# An antibody against the hairpin and charged flank of elongation factor 1-beta

How does an antibody grip a surface where exposed hydrophobic side chains sit among charged ones? This site on elongation factor 1-beta from Candidatus Aenigmatarchaeota archaeon posed that problem, with a phenylalanine on a hairpin turn, a proline-bearing loop beside it, and a methionine among lysine and glutamates. Binding was never measured, and every structure and outcome here is a computed prediction.

Target: MGDVAVSLKIMPESPDTDLEKIKEDISKKIEIKDSKIEPLAFGLKALKILIIIPDEGMKNIENEIRSIDGISEVEIESSTVV

Starting heavy and light variable domains: VH: EVKLQESGAELVKPGASVKLSCKASGYTFTDYYYDWVKQRPGQGLEWIGNIDPEDGETNYNEKFKNKATLTVDTSSSTAYMQLSSLTSDDSAVYYCARHPKGNSKKPKDFTSFWGQGTSVTVSS VL: DIVMTQSQKFMSTSVGDRVSITCKASQNVYPVVSWYQQKPGKSPKPLIYWAKKRDTGVPDRFTGSRSGTDFTLTISNVQSEDLADYFCEQLLSYPVTFGAGTKLELK

Predicted starting complex, target first:
């Protein structure tokens, strides 16, 4: 079938976490189609990324991303068949 | 020594305004957000808003945006909150607190420090 | 607005007990939750930040934990000076919101 476009929200382990390093580490596992920094309260920040994967690969890539140093949580914000 | 010294108790008439102050010492004033919190007797805490002294950016709780005005004076390391059009519902203790900025380059726990509070009593 | 719910308004305990105070967020707040202690006539004192990190000088009998949107402050070996009100706070998004508080009382 087709691929799925997935929007992920990446929450760092601490306020000091280097989100560019996290983005770089994610890019070693999968091509990031788009990314942005989402501002939160008190100058906190989250990383949002867009990736395209085969539907059956969703759980595997989510788990691989969760394993990266500096990530506290990965949340799927949306998924859309493309 | 880190200190936040809030101004003294206020007894005011309905319809008046009051300006509360929160003077910081013992650290770099501009490294923190300054938050204001309301607590009525025997009740919980309500966040009013905060201000970043570096650029004057404010964030207000919608409930208080027509009640409170937050300002800072960096030359005196003092944060201010003006409360306008006072009613009996405004009678409370008002706290100022500092909070570290996220992604700060300086090593700090992501935790607050609170002043002693200012009692405001609105009486007819 | 994110609602922080502390379902127990009062909890009775004895010196030496272990107590757990709970707080539930109305939506995901990740670990961006703090806990405060407040005694009568005093300002709130920070205890825990980032769900489970102790503030400087806070005894290690105070621990914080998270399971999804459920947050817990646990006090082991309760001391008489721990009798106070305890509040959770989410700091993920504005407006900052607090739980209504849980009063820890001596049985």
């Amino acid at each position: 079938m087709g691929d799925v476009a997935v929007s992920l929200k990446i929450m760092p382990e601490s306020p000091d976490t280097d989100l560019e390093k996290i983005k770089e580490d994610i890019s070693k596992k999968i091509e990031i189609k788009d990314s942005k920094i989402e501002p939160l309260a008190f100058g906190l920040k989250a990383l949002k990324i867009l990736i395209i994967i085969p539907d059956e690969g969703m759980k595997n890539i989510e788990n691989e991303i969760r394993s990266i140093d500096g990530i506290s949580e990965v949340e799927i914000e949306s998924s859309t068949v493309v | 020594e880190v200190k936040l010294q809030e101004s003294g108790a206020e007894l005011v008439k309905p319809g008046a305004s009051v300006k509360l102050s929160c003077k910081a010492s013992g650290y770099t004033f501009t490294d923190y957000y300054y938050d204001w919190v309301k607590q009525r007797p025997g009740q919980g805490l309500e966040w009013i808003g905060n201000i970043d002294p570096e650029d004057g950016e404010t964030n207000y709780n919608e409930k208080f945006k027509n009640k409170a005005t937050l300002t800072v004076d960096t030359s005196s390391s003092t944060a201010y909150m003006q409360l306008s059009s006072l009613t009996s519902d405004d009678s409370a203790v008002y706290y100022c607190a500092r909070h570290p900025k996220g992604n700060s380059k300086k090593p700090k726990d992501f935790t607050s420090f609170w002043g002693q509070g200012t009692s405001v009593t609105v009486s007819s | 607005d994110i609602v922080m719910t502390q379902s127990q308004k009062f909890m009775s305990t004895s010196v030496g007990d272990r107590v757990s105070i709970t707080c539930k967020a109305s939506q995901n707040v990740y670990p961006v939750v703090s806990w405060y202690q407040q005694k009568p006539g005093k300002s709130p004192k920070p205890l825990i930040y980032w769900a489970k990190k102790r503030d400087t000088g806070v005894p290690d009998r105070f621990t914080g934990s998270r399971s999804g949107t459920d947050f817990t402050l646990t006090i082991s070996n309760v001391q008489s000076e721990d009798l106070a009100d305890y509040f959770c706070e989410q700091l993920l998004s504005y407006p900052v919101t607090f739980g209504a508080g849980t009063k820890l009382e001596l049985k």

Numbering is sequential along each chain. Antibody residues are labelled heavy or light, and the rest are the target's. Each round tested one substitution on the parent, the best design up to then.

## Light CDR1 and the strands around Met11

In the first round, phenylalanine in place of light Pro31 gave a complex predicted to bind more tightly than the starting design. The proline had grazed Ser72, and the phenylalanine made no lasting contact, so the contacts did not explain the gain. This variant became the parent.

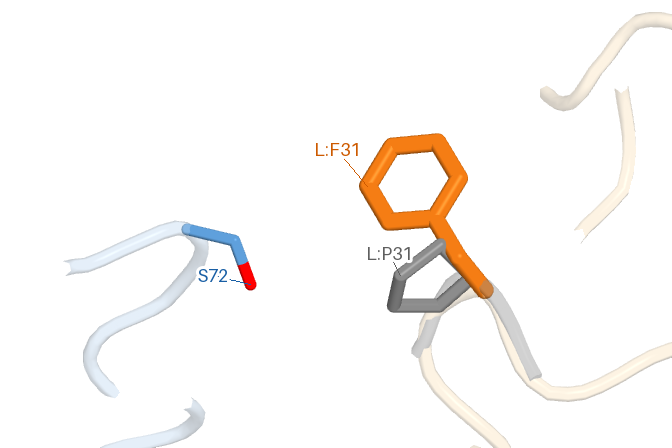
Phenylalanine in place of light Pro31 near Ser72, with the old side chain gray, the new one orange and the target blue. Each close-up shows one of several predicted models, with close polar atoms joined by dashes; the text counts only contacts that most of the models share.

With leucine in place of light Tyr30, the target was predicted to be bound far worse than by the parent. The tyrosine had lain across Lys9, Met11 and Glu73 and hydrogen-bonded to Glu75. Leucine, shorter and without a polar group, reached only Met11.

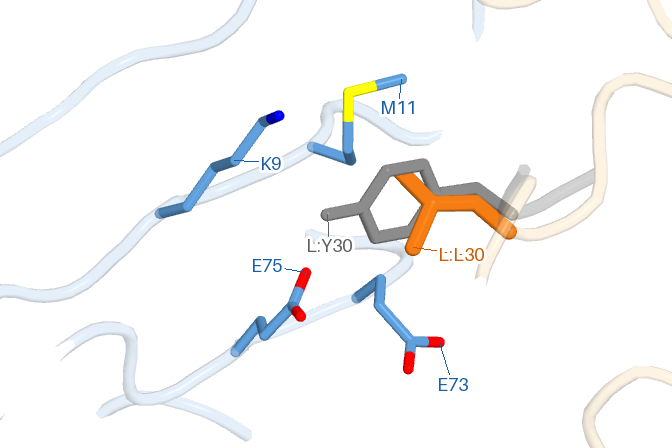
Leucine in place of light Tyr30, with Lys9, Met11, Glu73 and Glu75.

Modelled binding with valine in place of light Tyr30 worsened sharply. Valine touched Met11 and Glu73 but lost Lys9 and the bond to Glu75. This partly charged patch seemed to need more than a small hydrophobic group.

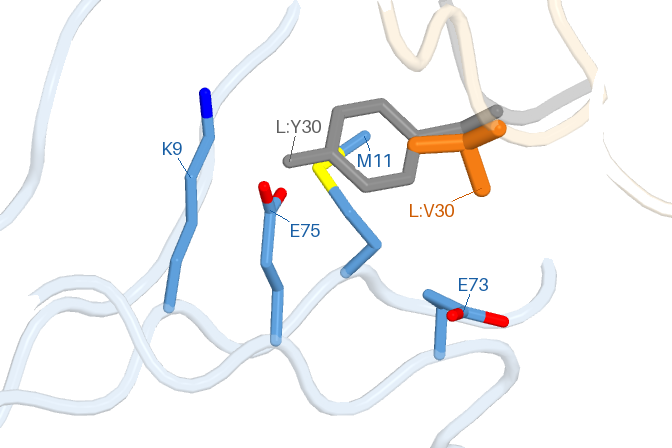
Valine in place of light Tyr30, with Lys9, Met11, Glu73 and Glu75.

## Heavy CDR3, light CDR2 and the Pro15 loop

Computationally, the antibody carrying tyrosine in place of heavy Gly102 bound more favorably than the parent. Glycine had offered only a backbone hydrogen bond to Phe42. Tyrosine kept it and settled against Pro15, Phe42, Gly43 and Leu44, while heavy Lys108 gained a salt bridge to Asp16. The added packing plausibly helped, and the substitution was carried forward.

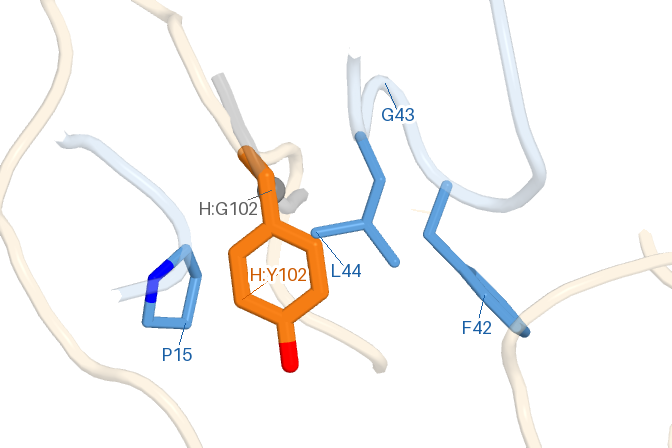
Tyrosine in place of heavy Gly102, with Pro15, Phe42, Gly43 and Leu44.

Isoleucine in place of light Trp50 greatly weakened predicted binding. The indole had covered Pro12 through Pro15 as well as Leu44, and hydrogen-bonded to the Glu13 backbone. Isoleucine, with neither a broad face nor a side-chain donor, retained just Pro15.

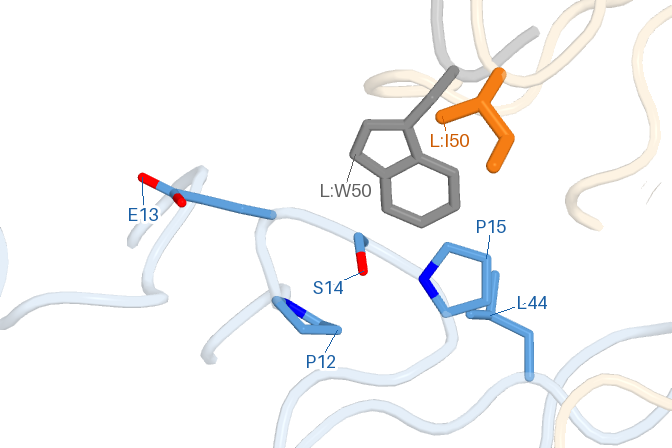
Isoleucine in place of light Trp50, with Pro12 through Pro15 and Leu44.

Glutamate in place of heavy Pro100 yielded a much looser binder in the model. Both residues only brushed Phe42, so direct contacts said little. The proline may have held heavy CDR3 in shape, or the new charge may have been poorly accommodated.

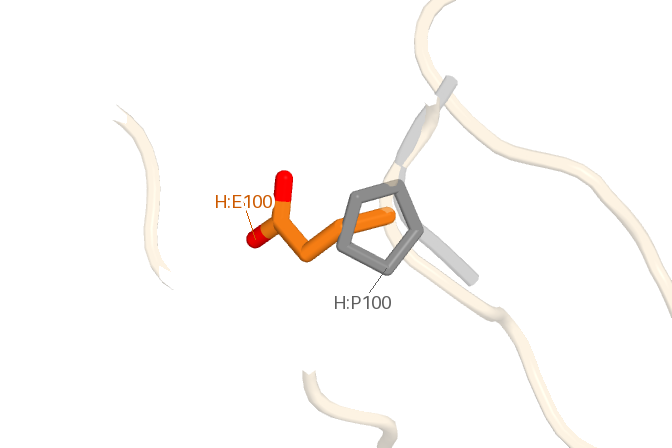
Glutamate in place of heavy Pro100, with no target residue near enough to draw.

## Light CDR3 and the Phe42 hairpin

The variant with valine in place of light Tyr94 was predicted to bind less tightly than the parent. Tyrosine had rested against Ala41 and Phe42 and hydrogen-bonded to the Phe42 backbone. Valine hardly reached Ala41, apparently leaving this side of the turn uncovered.

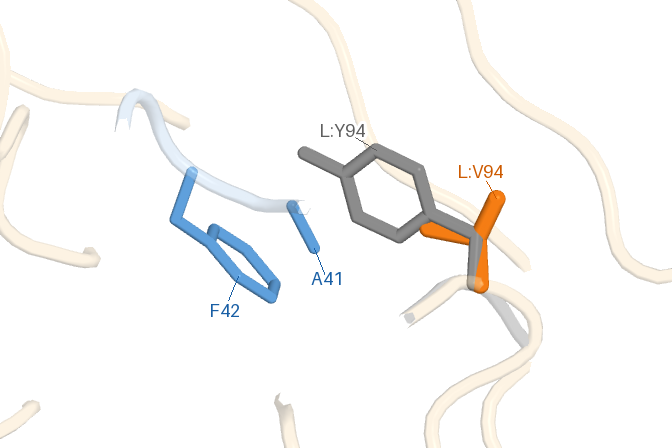
Valine in place of light Tyr94, with Ala41 and Phe42.

With tryptophan in place of light Leu91, the target was expected to be bound less well. Either side chain packed against Phe42, but with tryptophan, heavy Asn103 lost its contacts with Gly43 and Lys45. The larger ring may have disturbed an already filled pocket.

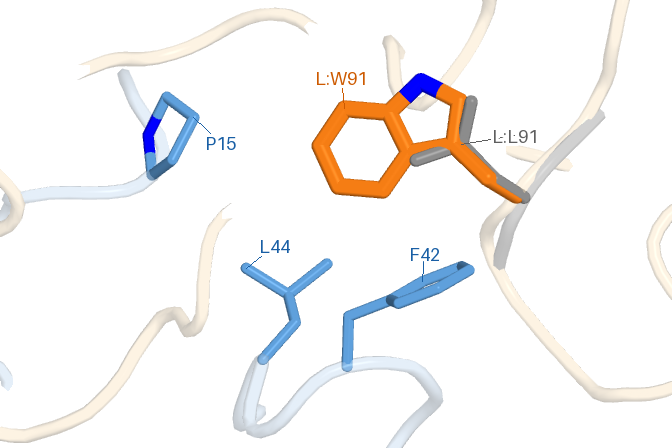
Tryptophan in place of light Leu91, with Pro15, Phe42 and Leu44.

Predicted binding with tryptophan in place of light Leu92 fell steeply. Leucine had packed against Leu40 while its backbone bonded to that of Ala41. Tryptophan kept Leu40 and added Met11, but the backbone bond disappeared, as did the contact between light Tyr30 and Lys9. Extra bulk seemed to come at the expense of fit.

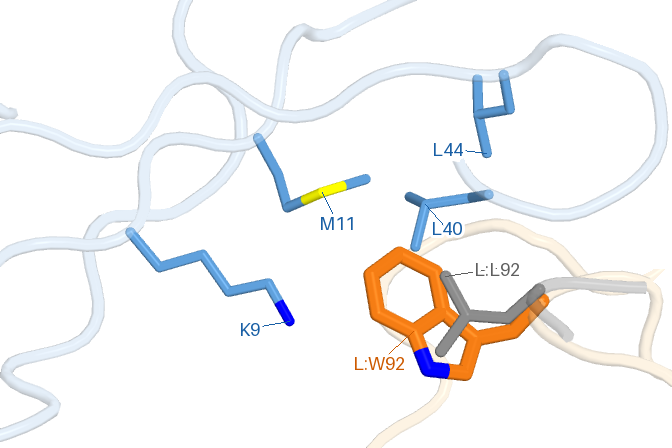
Tryptophan in place of light Leu92, with Lys9, Met11, Leu40 and Leu44.

## The Pro15 loop and the neighboring strands

In the model, the antibody carrying glycine in place of heavy Phe110 compared very unfavorably with the parent. The ring had leaned on Pro15 and Asp16, whereas glycine made no stable contact. Heavy Lys108 also lost its salt bridge to Asp16, suggesting that the ring supported its neighbors too.

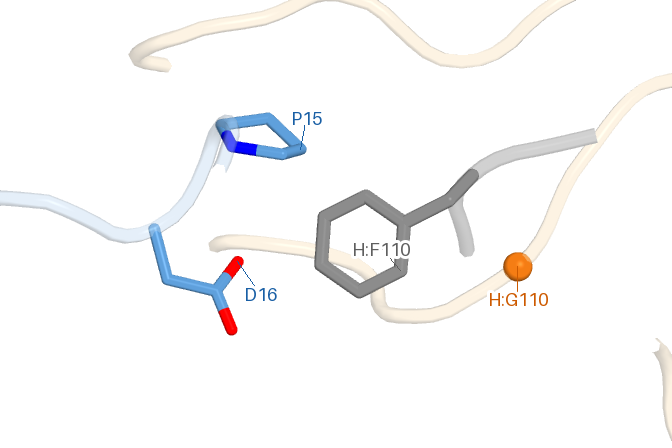
Glycine in place of heavy Phe110, with Pro15 and Asp16.

Isoleucine in place of light Tyr30 severely weakened computed binding. Like leucine, it held only Met11, giving up Lys9, Glu73 and Glu75. Rearranging the aliphatic branches evidently could not replace a ring tipped with a hydroxyl.

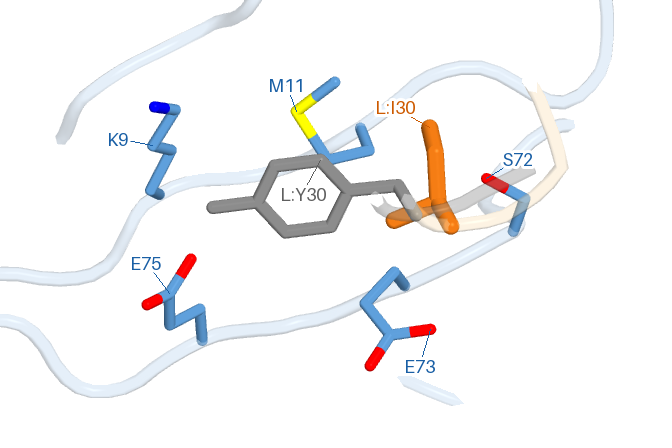
Isoleucine in place of light Tyr30, with Lys9, Met11, Glu73 and Glu75.

Serine in place of light Trp50 yielded a far looser predicted binder. It only skimmed Pro15 and did not reproduce the bond to Glu13. Together with isoleucine, it suggested that neither a small polar group nor a plain hydrophobic one could substitute for the indole.

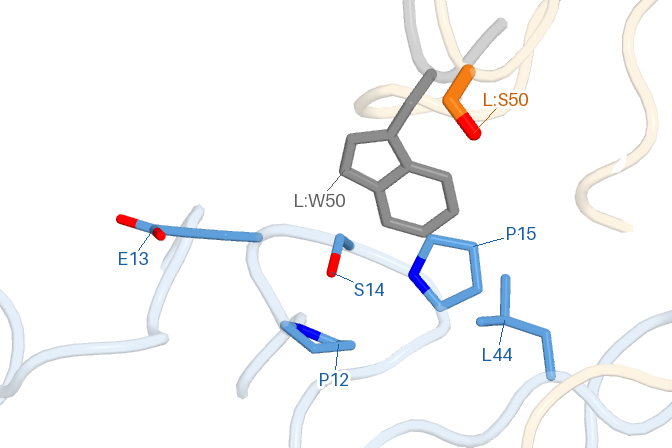
Serine in place of light Trp50, with Pro12 through Pro15 and Leu44.

## Heavy CDR3 and the light-chain rim

The variant with isoleucine in place of heavy Tyr102 was modelled as binding less tightly than the parent. It touched the same target residues and kept the backbone bond to Phe42, though the salt bridge from heavy Lys108 to Asp16 was lost. Shape may have mattered in ways that shared contacts concealed.

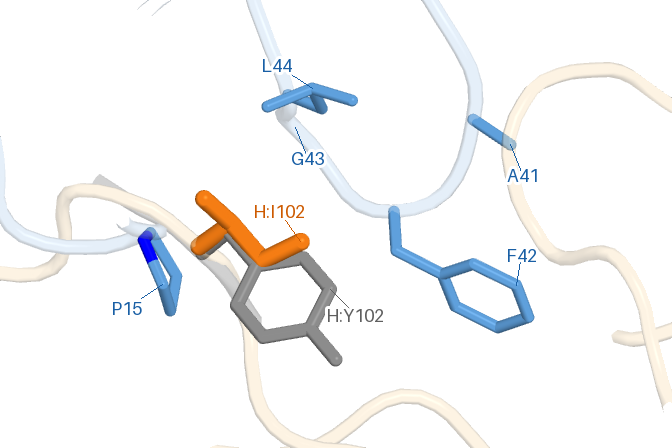
Isoleucine in place of heavy Tyr102, with Pro15, Phe42, Gly43 and Leu44.

With glycine in place of light Phe31, the target was predicted to be bound much worse. In this parent the phenylalanine packed against Ser72. Glycine lost that contact, and light Trp50 lost its bond to Glu13. Since proline had also done little directly, this position may act mainly by shaping its loop, which glycine would loosen.

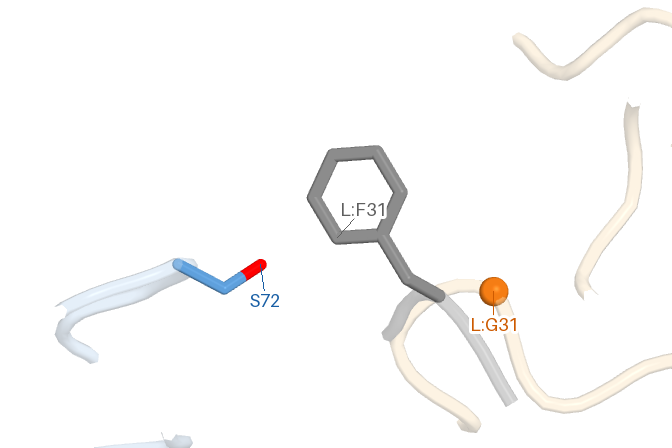
Glycine in place of light Phe31, with Ser72.

Predicted binding with proline in place of heavy Tyr102 held about level. Proline kept Pro15, Gly43 and Leu44 but lost Phe42, including the backbone bond. Heavy Phe110 picked up Phe42, and heavy Tyr33 bonded to the Gly43 backbone, which may have compensated. The parent kept its tyrosine.

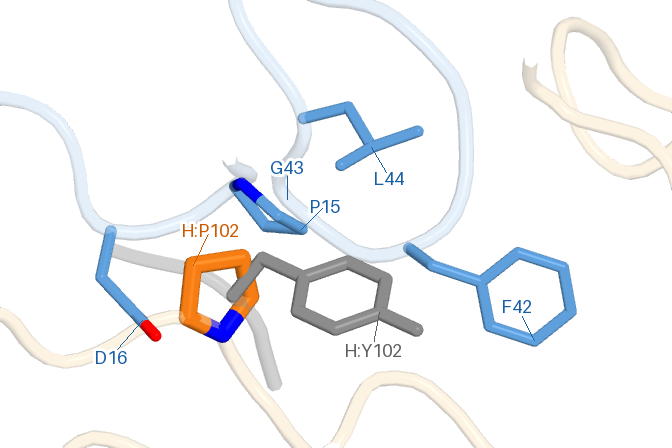
Proline in place of heavy Tyr102, with Pro15, Phe42, Gly43 and Leu44.

Computationally, the antibody carrying phenylalanine in place of heavy Asn103 bound less favorably than the parent. Asparagine had hydrogen-bonded to the backbones of Pro15 and Gly43 and touched Lys45. Phenylalanine added packing against Pro12, Pro15, Leu19 and Leu44 but lost the Gly43 bond. The wider hydrophobic contact apparently did not repay that loss.

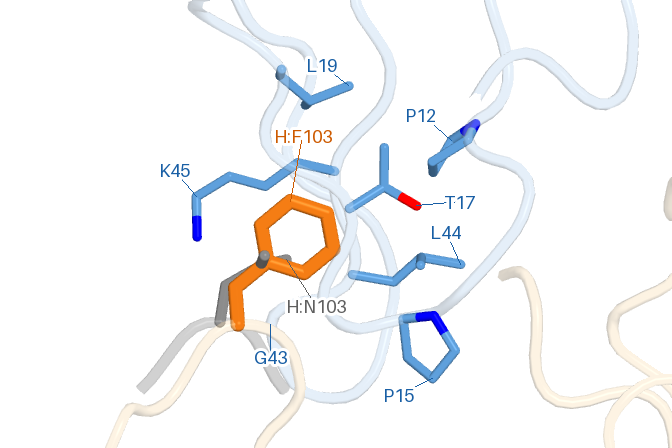
Phenylalanine in place of heavy Asn103, with Pro12, Pro15, Leu19, Gly43, Leu44 and Lys45.

Threonine in place of light Leu92 greatly weakened modelled binding. The backbone bond to Ala41 survived, but the packing against Leu40 did not. Tryptophan had shown the reverse, so leucine probably suited this spot by allowing both.

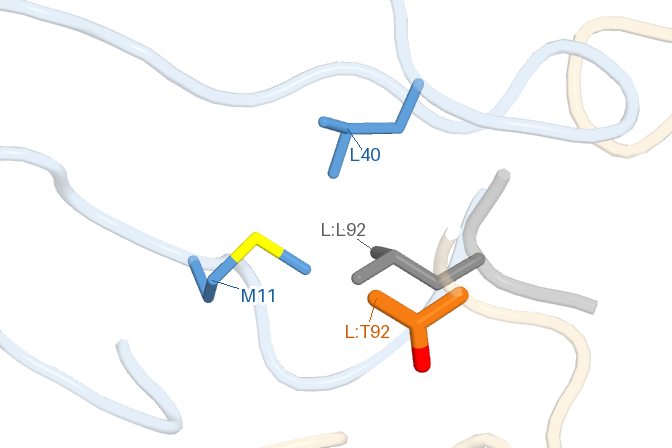
Threonine in place of light Leu92, with Met11 and Leu40.

Valine in place of light Tyr30, now on the parent with heavy Tyr102, yielded a much looser predicted binder. As before, it kept Met11 and Glu73 while losing Lys9 and Glu75. The change in heavy CDR3 had not made this tyrosine dispensable.

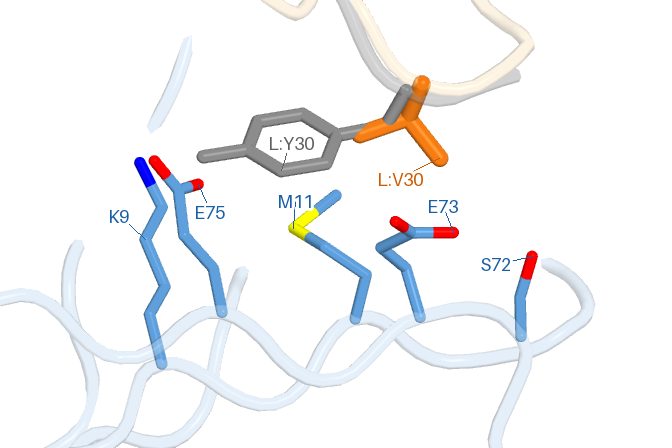
Valine in place of light Tyr30, with Lys9, Met11, Glu73 and Glu75.

## The whole interface

The best design carried phenylalanine in place of light Pro31 and tyrosine in place of heavy Gly102. It was predicted to bind better than the starting antibody, with a confidently modelled interface.

Final sequence: VH: EVKLQESGAELVKPGASVKLSCKASGYTFTDYYYDWVKQRPGQGLEWIGNIDPEDGETNYNEKFKNKATLTVDTSSSTAYMQLSSLTSDDSAVYYCARHPKYNSKKPKDFTSFWGQGTSVTVSS VL: DIVMTQSQKFMSTSVGDRVSITCKASQNVYFVVSWYQQKPGKSPKPLIYWAKKRDTGVPDRFTGSRSGTDFTLTISNVQSEDLADYFCEQLLSYPVTFGAGTKLELK

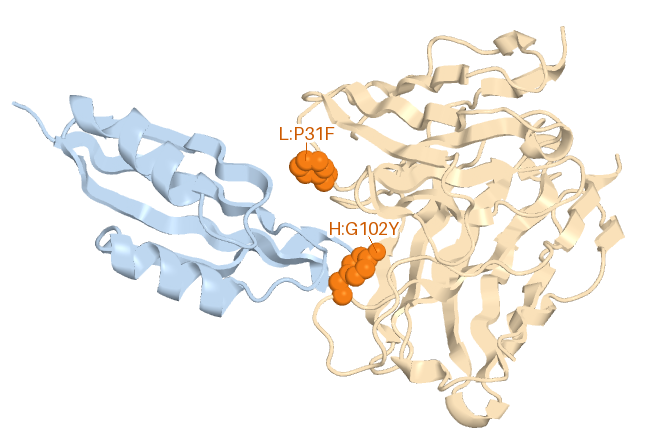
The final complex, with the target pale blue, the antibody pale orange and the side chains that differ from the start as orange spheres.

The predictions favored enclosing Phe42 while spreading aromatic side chains over the surfaces beside it. Light Tyr30 spanned Met11 and its charged neighbors, light Trp50 covered the Pro15 loop, and light Tyr94 flanked the hairpin, each pairing a ring with a hydrogen bond. Heavy Phe110 added a ring against Pro15 and Asp16.

Elsewhere, the models preferred a particular fit: leucines at light 91 and 92, proline at heavy 100, a polar asparagine at heavy 103, phenylalanine at light 31, and tyrosine or proline at heavy 102. They argued against shrinking the aromatics, putting glycine at light 31 or glutamate at heavy 100, and adding bulk where a smaller residue already fitted or made a hydrogen bond.